# Side-chain replacements in a minibinder against a rhodanese-like protein

A tryptophan on a target helix, contacted by three binder side chains in the starting model, marks the site studied here. The target is a rhodanese-like domain-containing protein from Cyanophyceae, and the binder is a 76-residue minibinder that meets it with two helices. All structures and outcomes are computed, not measured, with binding changes taken from a structure prediction model's assessment of each interface.

Target sequence: MSQYADSSVLVDTQWLANHLNDPNVRIIEVDMSLEPYKNAHIPSAVFWNIFTDLLLPDLKMNWDAQAFEKLMARSGITNDTTVIAYGSYPGTGAWIFWLLKVFGHENARVLNGGYQKWKSEACPLLMRRLTLLMRSPAFKTLHFYAKLYLPITTILTHGL

Starting binder sequence: MKVRIRYDGEEIEVDGSEEQLNLLKEVLRILKEEGDPGVSPAFDDDDDDDDDDDDYVIDVSEISSFFIELMLSAFE

Predicted starting complex, target first:
Amino acid sequence: MSQYADSSVLVDTQWLANHLNDPNVRIIEVDMSLEPYKNAHIPSAVFWNIFTDLLLPDLKMNWDAQAFEKLMARSGITNDTTVIAYGSYPGTGAWIFWLLKVFGHENARVLNGGYQKWKSEACPLLMRRLTLLMRSPAFKTLHFYAKLYLPITTILTHGL
Amino acid sequence: MKVRIRYDGEEIEVDGSEEQLNLLKEVLRILKEEGDPGVSPAFDDDDDDDDDDDDYVIDVSEISSFFIELMLSAFE
Repeated sequence: MSQYADSSVLVDTQWLANHLNDPNVRIIEVDMSLEPYKNAHIPSAVFWNIFTDLLLPDLKMNWDAQAFEKLMARSGITNDTTVIAYGSYPGTGAWIFWLLKVFGHENARVLNGGYQKWKSEACPLLMRRLTLLMRSPAFKTLHFYAKLYLPITTILTHGL
Repeated sequence: MKVRIRYDGEEIEVDGSEEQLNLLKEVLRILKEEGDPGVSPAFDDDDDDDDDDDDYVIDVSEISSFFIELMLSAFE
């Protein structure tokens, strides 16, 4: 488990599942489009778009520190916030951990096993609610998507 | 301080501060564990070089390659 990497950097899925409501922990989903996040995401996760939030139009890193600070602020991240990122692709969390350290945000950790392990262990997810679930006899999830017990997530529904 | 990375069939020498290179090594190790099990940093036993140059062999998925290219660009 944590024996394969520095234990001060990695957090286990169980740890993160127990800290979903911790105001000092911010979870970021980083992906190339919004659709995976809309379909399912870790509760309380905020979405970052790799291309529009982190890169320049020529696909090089955006090194503008003020732009990064604004992204962090609108994500509810302060210097004391532990940031843990994930995405649909392996390596996303490690890459964002690197980026955070480069910009001087020291409280960054990596989810051990990433989003894939989180899903395979049936850890909490907030899934897209189908407005027709009450009309489908195969579905009876009224209050939570799938098997989740979760608070109201921060909805970044900017016309999404 | 220098680290040599064998990546995508090429050798790339990365020069940076001890902090920057230690961070890069840690991230590459995590990418190996999470991404493609065929990727591993390689030790070359070519010598006892005291300047702490390390060789890393990286054979990664296309997405990990994208992230690695972005990280390497910080050392240019």

Initially, binder helix 1 lays Leu23, Val27, Ile30 and Leu31 across a target surface that includes Ala94, Phe97 and Trp98. On helix 2, Phe67, Leu70 and Met71 surround the marking tryptophan, target Trp95. Every replacement is made in the binder, and each mutant is compared with the parent sequence, meaning the best design up to that point.

(1) S73D leaves predicted binding essentially unchanged. Binder Ser73, on helix 2, only grazes target Met61, and the aspartate makes no lasting contact. This peripheral position appears to accept a negative charge without benefiting from it, and the replacement is not retained.

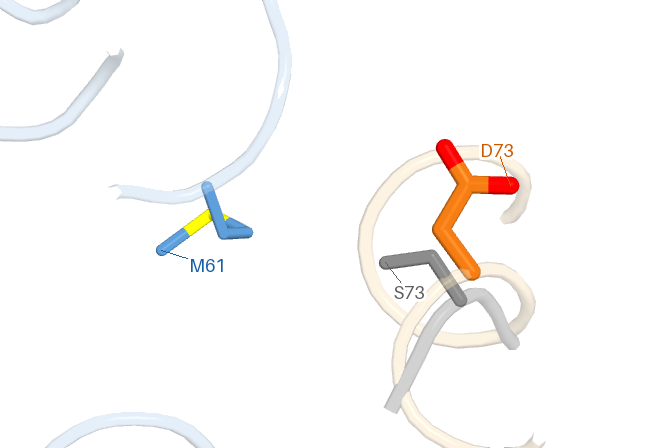
S73D beside target Met61, with the old side chain in gray, the new one in orange and target residues in blue. Throughout, dashed lines are the polar contacts of just the one model drawn; the text follows the consensus of the predictions, so the two can differ.

(2) R29K, E33Q and E34D together give about the same predicted binding as the parent sequence. On helix 1, position 29 loses a faint contact with target Ala5, while Gln33 brushes target Tyr4, Ala5 and Leu10. The shorter Asp34 exchanges packing against target Pro90 for light contacts with Gly91 and Gly113. None of these conservative replacements is kept.

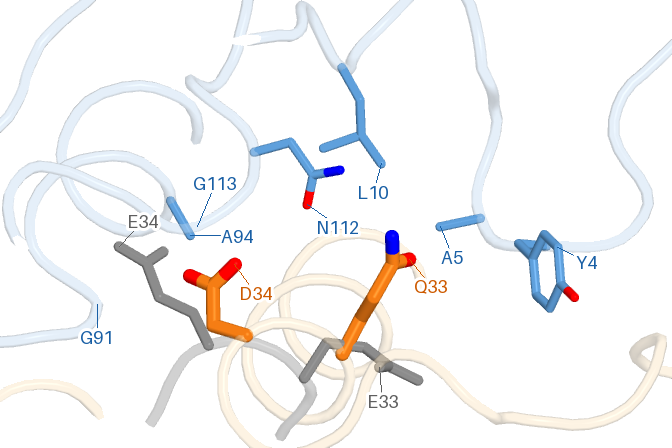
E34D and E33Q with target Tyr4, Ala5, Leu10, Gly91 and Gly113.

(3) The L31V, I63F, M71W mutant is a much poorer predicted binder. In the parent sequence, Leu31 covers target Gly91 and Ala94, loop residue Ile63 meets target Tyr89, and Met71 lies against target Trp95 and Trp98. The mutant cannot be placed reliably. A rigid indole may not fit where flexible methionine did, but the three effects are inseparable.

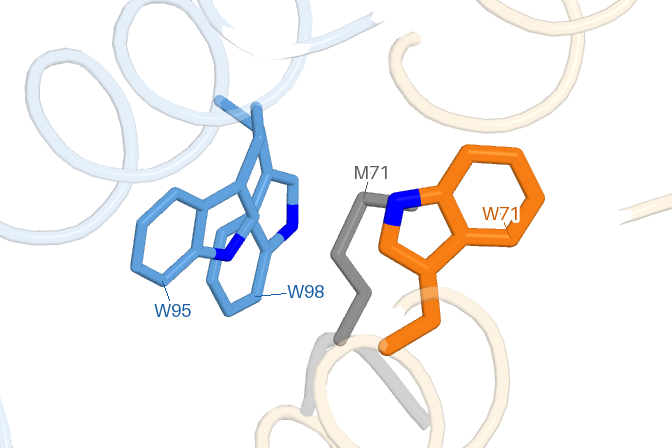
M71W laid onto the parent pose, with target Trp95 and Trp98.

(4) L23Q, I30T and F66L are strongly disfavored by the calculation. No dependable binding mode emerges. Binder Leu23 originally rests on target Phe97, Trp98 and Lys101, and Ile30 on target Ala94 and Val110, whereas Phe66 only skims target Ile50 and Leu55. Placing two polar groups on the hydrophobic face of helix 1 is a plausible cause.

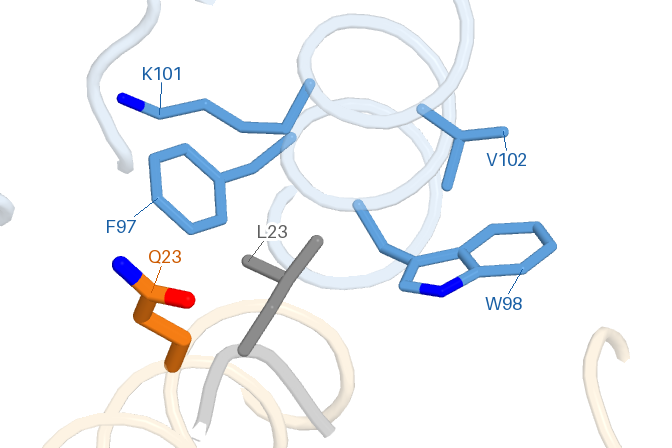
L23Q superimposed on the parent pose, with target Phe97, Trp98, Lys101 and Val102.

(5) With R29K, I30V and E33R, predicted binding is reduced. Binder Val30, one carbon smaller than isoleucine, keeps target Ala94 but no longer reaches Val110. Lys29 has no stable partner, and Arg33 only brushes target Asp6 and Leu10. Thinner packing at position 30 may account for the decline, although that replacement is not tested alone.

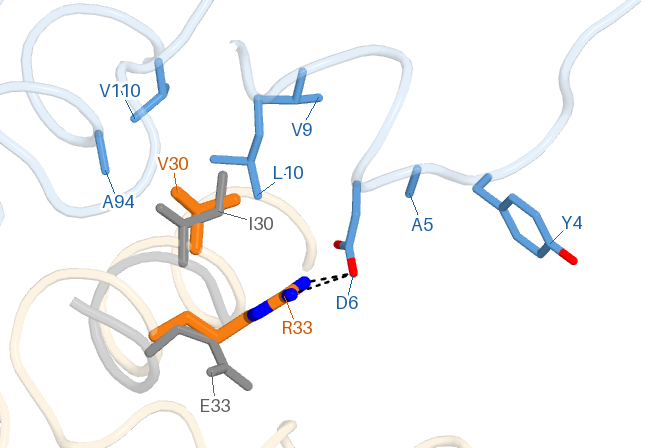
I30V and E33R with target Asp6, Leu10, Ala94 and Val110.

(6) F67K gives a poorer predicted binder. The phenyl ring on helix 2 sits against target Gly91, Thr92 and Trp95; lysine retains the Trp95 contact and hydrogen-bonds to the backbone of target Pro90. Elsewhere, binder Ser73 gains a hydrogen bond to target Trp63, and binder Ile30 loses target Val110. The new polar bonds apparently do not repay the lost packing.

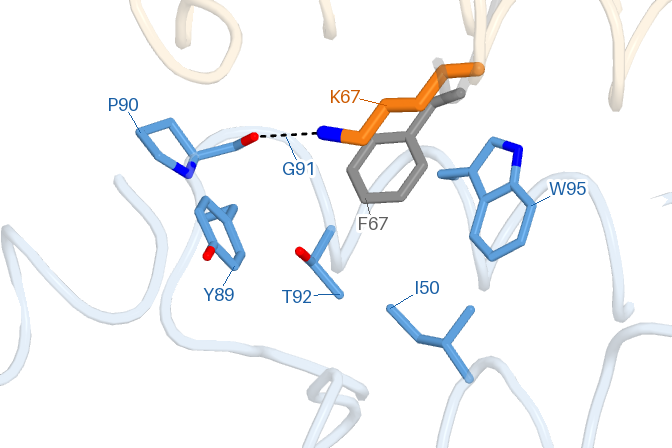
F67K with target Pro90, Gly91, Thr92 and Trp95.

(7) Combining V27W, R29F and E34D sharply reduces predicted binding. The binder's position on the target becomes uncertain. Its Val27 normally fits against target Ala94, Phe97 and Trp98, where tryptophan is probably too large. E34D was tolerated in mutant 2 and binder Arg29 hardly meets the target, which points to position 27 without proving it responsible.

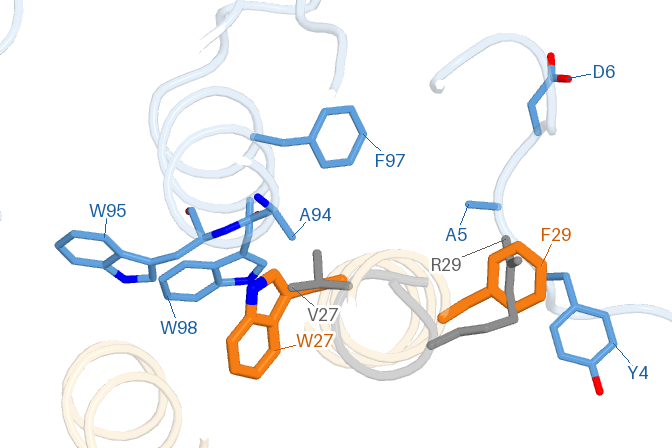
V27W and R29F with target Ala5, Ala94, Phe97 and Trp98.

(8) E26I, V27W and R29W produce a far poorer predicted binder. Again, the model finds no trustworthy arrangement. In the parent sequence, Glu26 and Arg29 make only glancing contacts, with target Val9 and Ala5 respectively. The recurrence of V27W supports crowding at position 27, though both mutants also put an aromatic residue at 29.

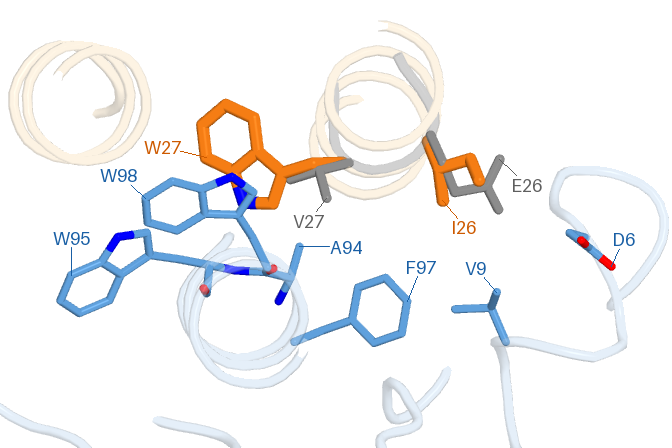
V27W and E26I laid onto the parent pose, with target Val9, Ala94, Phe97 and Trp98.

(9) For I30T, E34S and L70E, predicted binding falls steeply. The resulting complex is too uncertain for its contacts to be read. Binder Leu70 had lain against target Leu55, Met61 and Trp95, a nonpolar patch where burying a carboxylate should be costly. The smaller polar residues at 30 and 34 may also loosen helix 1.

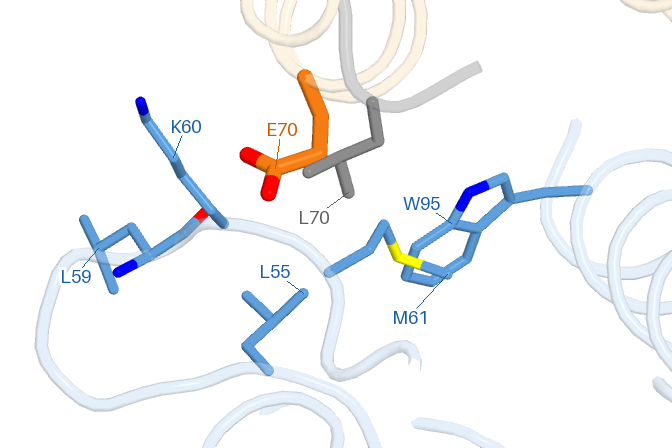
L70E with target Leu55, Met61 and Trp95.

(10) The L31F, G35L, L70T mutant is a better predicted binder and becomes the parent sequence. Phe31 covers target Gly91 and Ala94 as leucine did, and Leu35 just reaches target Pro90. Thr70 gives up target Leu55 but keeps Met61 and Trp95, adding a hydrogen bond to the latter. Binder Phe66 now settles against target Leu55 and Trp95, and binder Glu34 against target Gly113. A small, neutral hydrogen-bonding group may suit position 70 where a charge would not, but the gain belongs to the three replacements jointly.

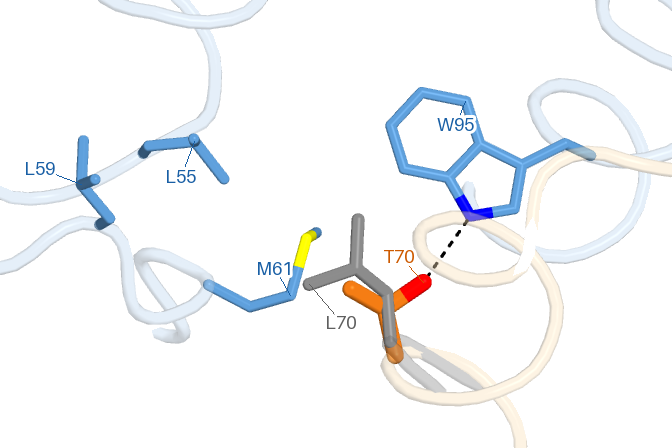
L70T with target Leu55, Leu59, Met61 and Trp95.

(11) D46L makes no appreciable difference to predicted binding. Position 46 lies in the binder's aspartate-rich loop, and neither side chain holds a contact with the target, which probably explains the indifference. The parent sequence keeps its aspartate.

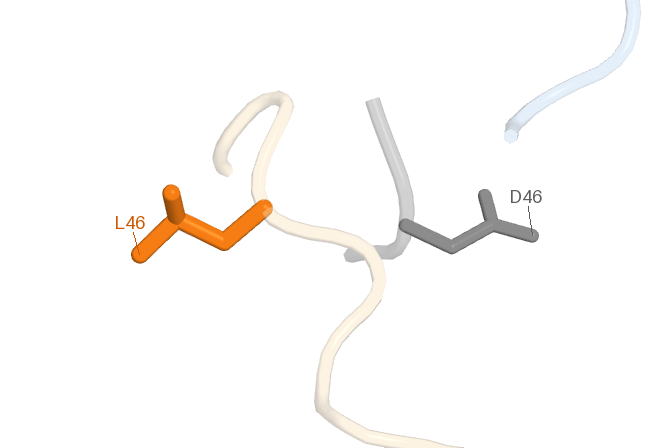
D46L with the old binder laid onto the new pose and no target residue near enough to draw.

(12) L23Y, I30F and D50V are heavily disfavored by the calculation. The mutant has no well-defined placement. In the parent sequence, Ile30 nestles among target Leu10, Ala94, Phe97 and Val110, Leu23 meets target Phe97, Trp98 and Lys101, and loop residue Asp50 has no steady partner. Aromatic rings at 23 and 30 may overfill spaces suited to aliphatic side chains.

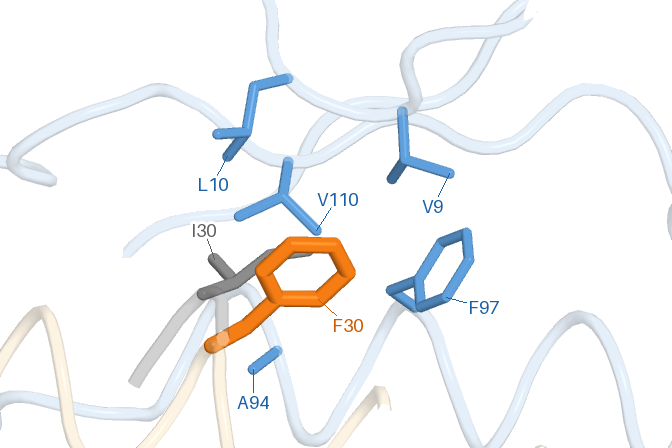
I30F with target Val9, Leu10, Ala94, Phe97 and Val110.

(13) V27T improves predicted binding and joins the parent sequence. Valine contacted target Ala94, Phe97 and Trp98, whereas the similarly sized threonine retains only Trp98, and the binder shifts. Binder Phe31, Glu33 and Glu34 gain packing against target Trp95, Leu10 and Gly91, respectively. Meanwhile, binder Glu34 and Ile63 leave target Pro90, and Glu34 also leaves target Gly113. Since Thr27 itself touches less, the benefit probably comes from this repositioning.

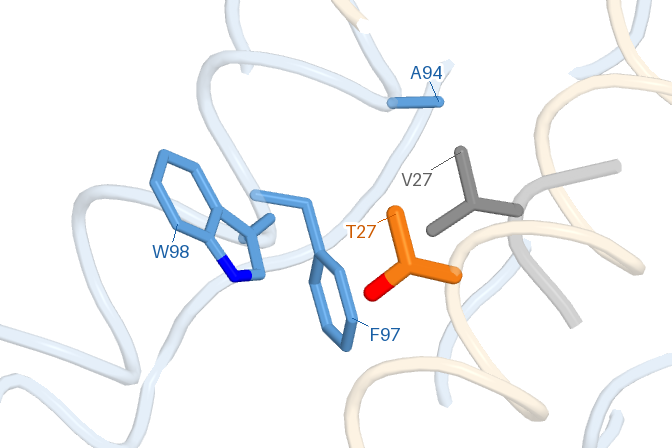
V27T with target Ala94, Phe97 and Trp98.

(14) With F66W, F67I and S73Y, all on helix 2, predicted binding is greatly reduced. Binder Phe67 had spanned target Tyr89, Gly91, Thr92 and Trp95, and isoleucine preserves only Trp95. Trp66 trades target Leu55 for Met32 and Tyr89, Tyr73 meets target Lys60, and binder Glu34 gains a backbone hydrogen bond with target Gly113. As in mutant 6, new contacts seem unable to offset losing the ring at 67, although the other replacements may contribute.

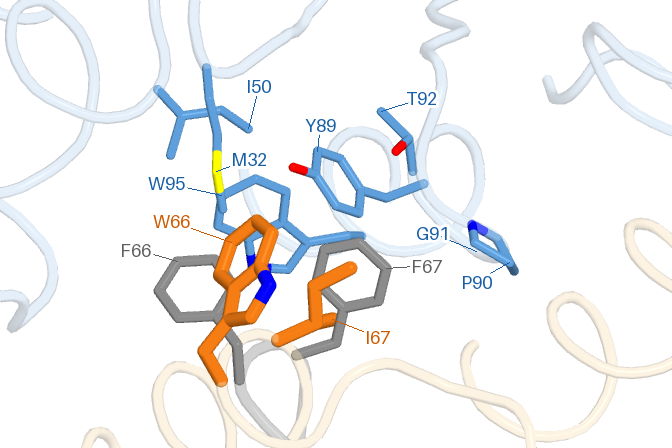
F66W and F67I with target Met32, Ile50, Tyr89, Thr92 and Trp95.

(15) F31T, S64E and E69Y yield a much poorer predicted binder. Thr31 only skims target Gly91 and Ala94 and lacks phenylalanine's contact with Trp95. In a binder loop, Glu64 loses the contact serine made with target Tyr89, while position 69 remains unengaged. The binder shifts, plausibly because support is withdrawn at both 31 and 64.

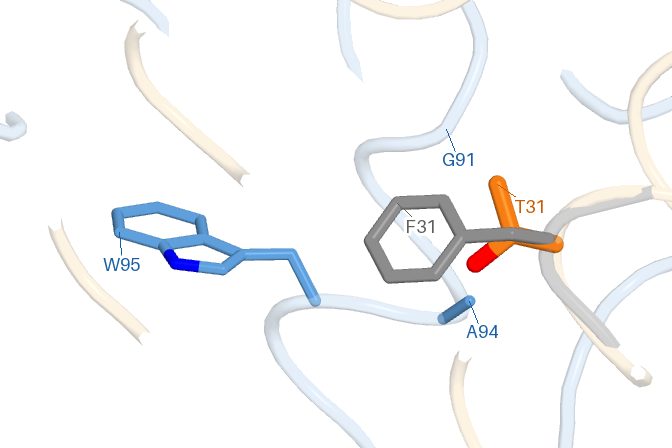
F31T with target Gly91, Ala94 and Trp95.

(16) The E33F, E34I, S64V mutant is strongly disfavored by the calculation. In the parent sequence, Glu34 hydrogen-bonds to the backbone of target Gly93 and Ala94, near a helix start where exposed amides typically welcome a carboxylate. Ile34 rests on target Pro90 and Gly91 without those bonds. Phe33 keeps target Leu10, Val64 loses target Tyr89, and the binder moves, separating its Phe66 and Phe67 from target Ile50 and Tyr89, respectively. The missing hydrogen bonds are a likely contributor, though their effect is not isolated.

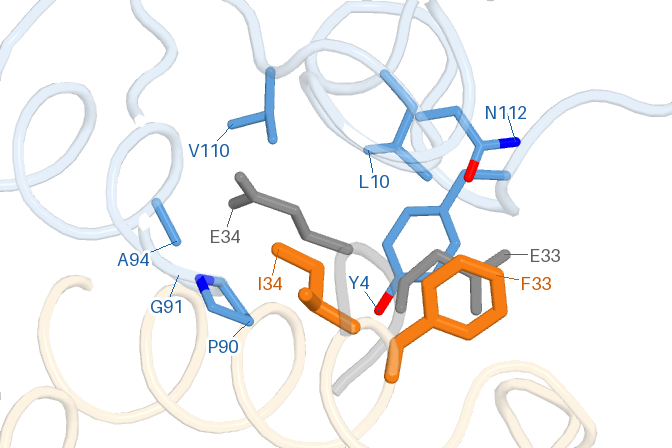
E34I and E33F with target Leu10, Pro90, Gly91 and Ala94.

(17) T27G, L35F and D44P lower predicted binding by a wide margin. Gly27 has only faint contact with target Ala94 and Trp98. Binder Leu23 also loses Trp98, turning to target Val102, while binder Glu33 and Glu34 lose packing against target Leu10 and Gly91. Phe35 extends from target Pro90 to Gly91, and Pro44 stays unengaged in the loop. Removing the side chain at 27 may leave a gap and unsettle helix 1.

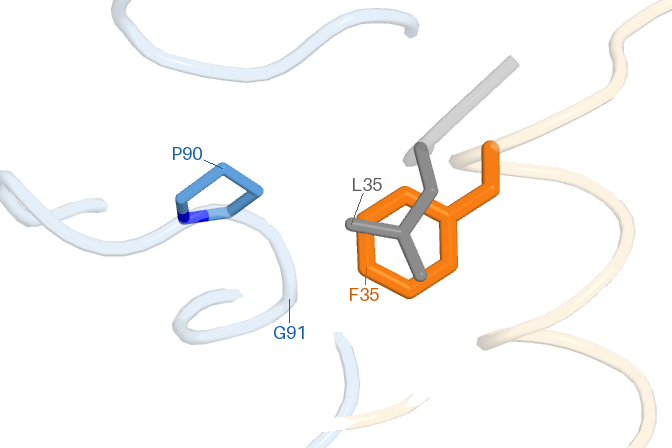
L35F with target Pro90 and Gly91.

The best design is mutant 13, which carries V27T, L31F, G35L and L70T and is a far better predicted binder than the starting sequence. Its interface is modelled with confidence.

Final binder sequence: MKVRIRYDGEEIEVDGSEEQLNLLKETLRIFKEELDPGVSPAFDDDDDDDDDDDDYVIDVSEISSFFIETMLSAFE

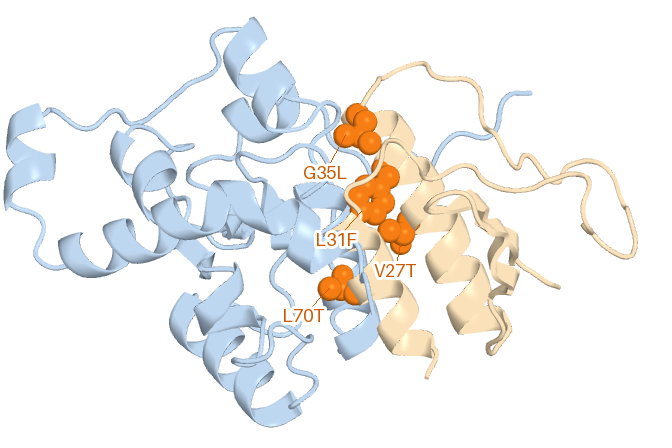
The final complex, with the target in pale blue, the binder in pale orange and side chains that differ from the start as orange spheres.

The predictions favor a largely hydrophobic binder surface around target Trp95 and Trp98, with a few well-placed polar groups. On binder helix 1, this means aliphatic Leu23 and Ile30, a small side chain at 27 with threonine preferred to valine, and a large nonpolar residue such as phenylalanine at 31. Glu34 supplies hydrogen bonds to the target backbone, and Leu35 covers target Pro90. On helix 2, the favored arrangement gathers Phe66, Phe67, Met71 and a hydrogen-bonding Thr70 around target Trp95, with Ala74 against target Trp63 and Trp98. Binder Ser64 adds a loop contact with target Tyr89.

The evidence is most direct for Thr27 and Phe67, whose positions were varied alone; the other preferences are inferred from combined replacements or modelled contacts. The calculation disfavors mutants with tryptophan or glycine at 27, polar or aromatic residues at 23 and 30, small side chains at 31, isoleucine at 34, no ring at 67, or glutamate at 70. Single replacements at peripheral positions 46 and 73 bring no predicted gain.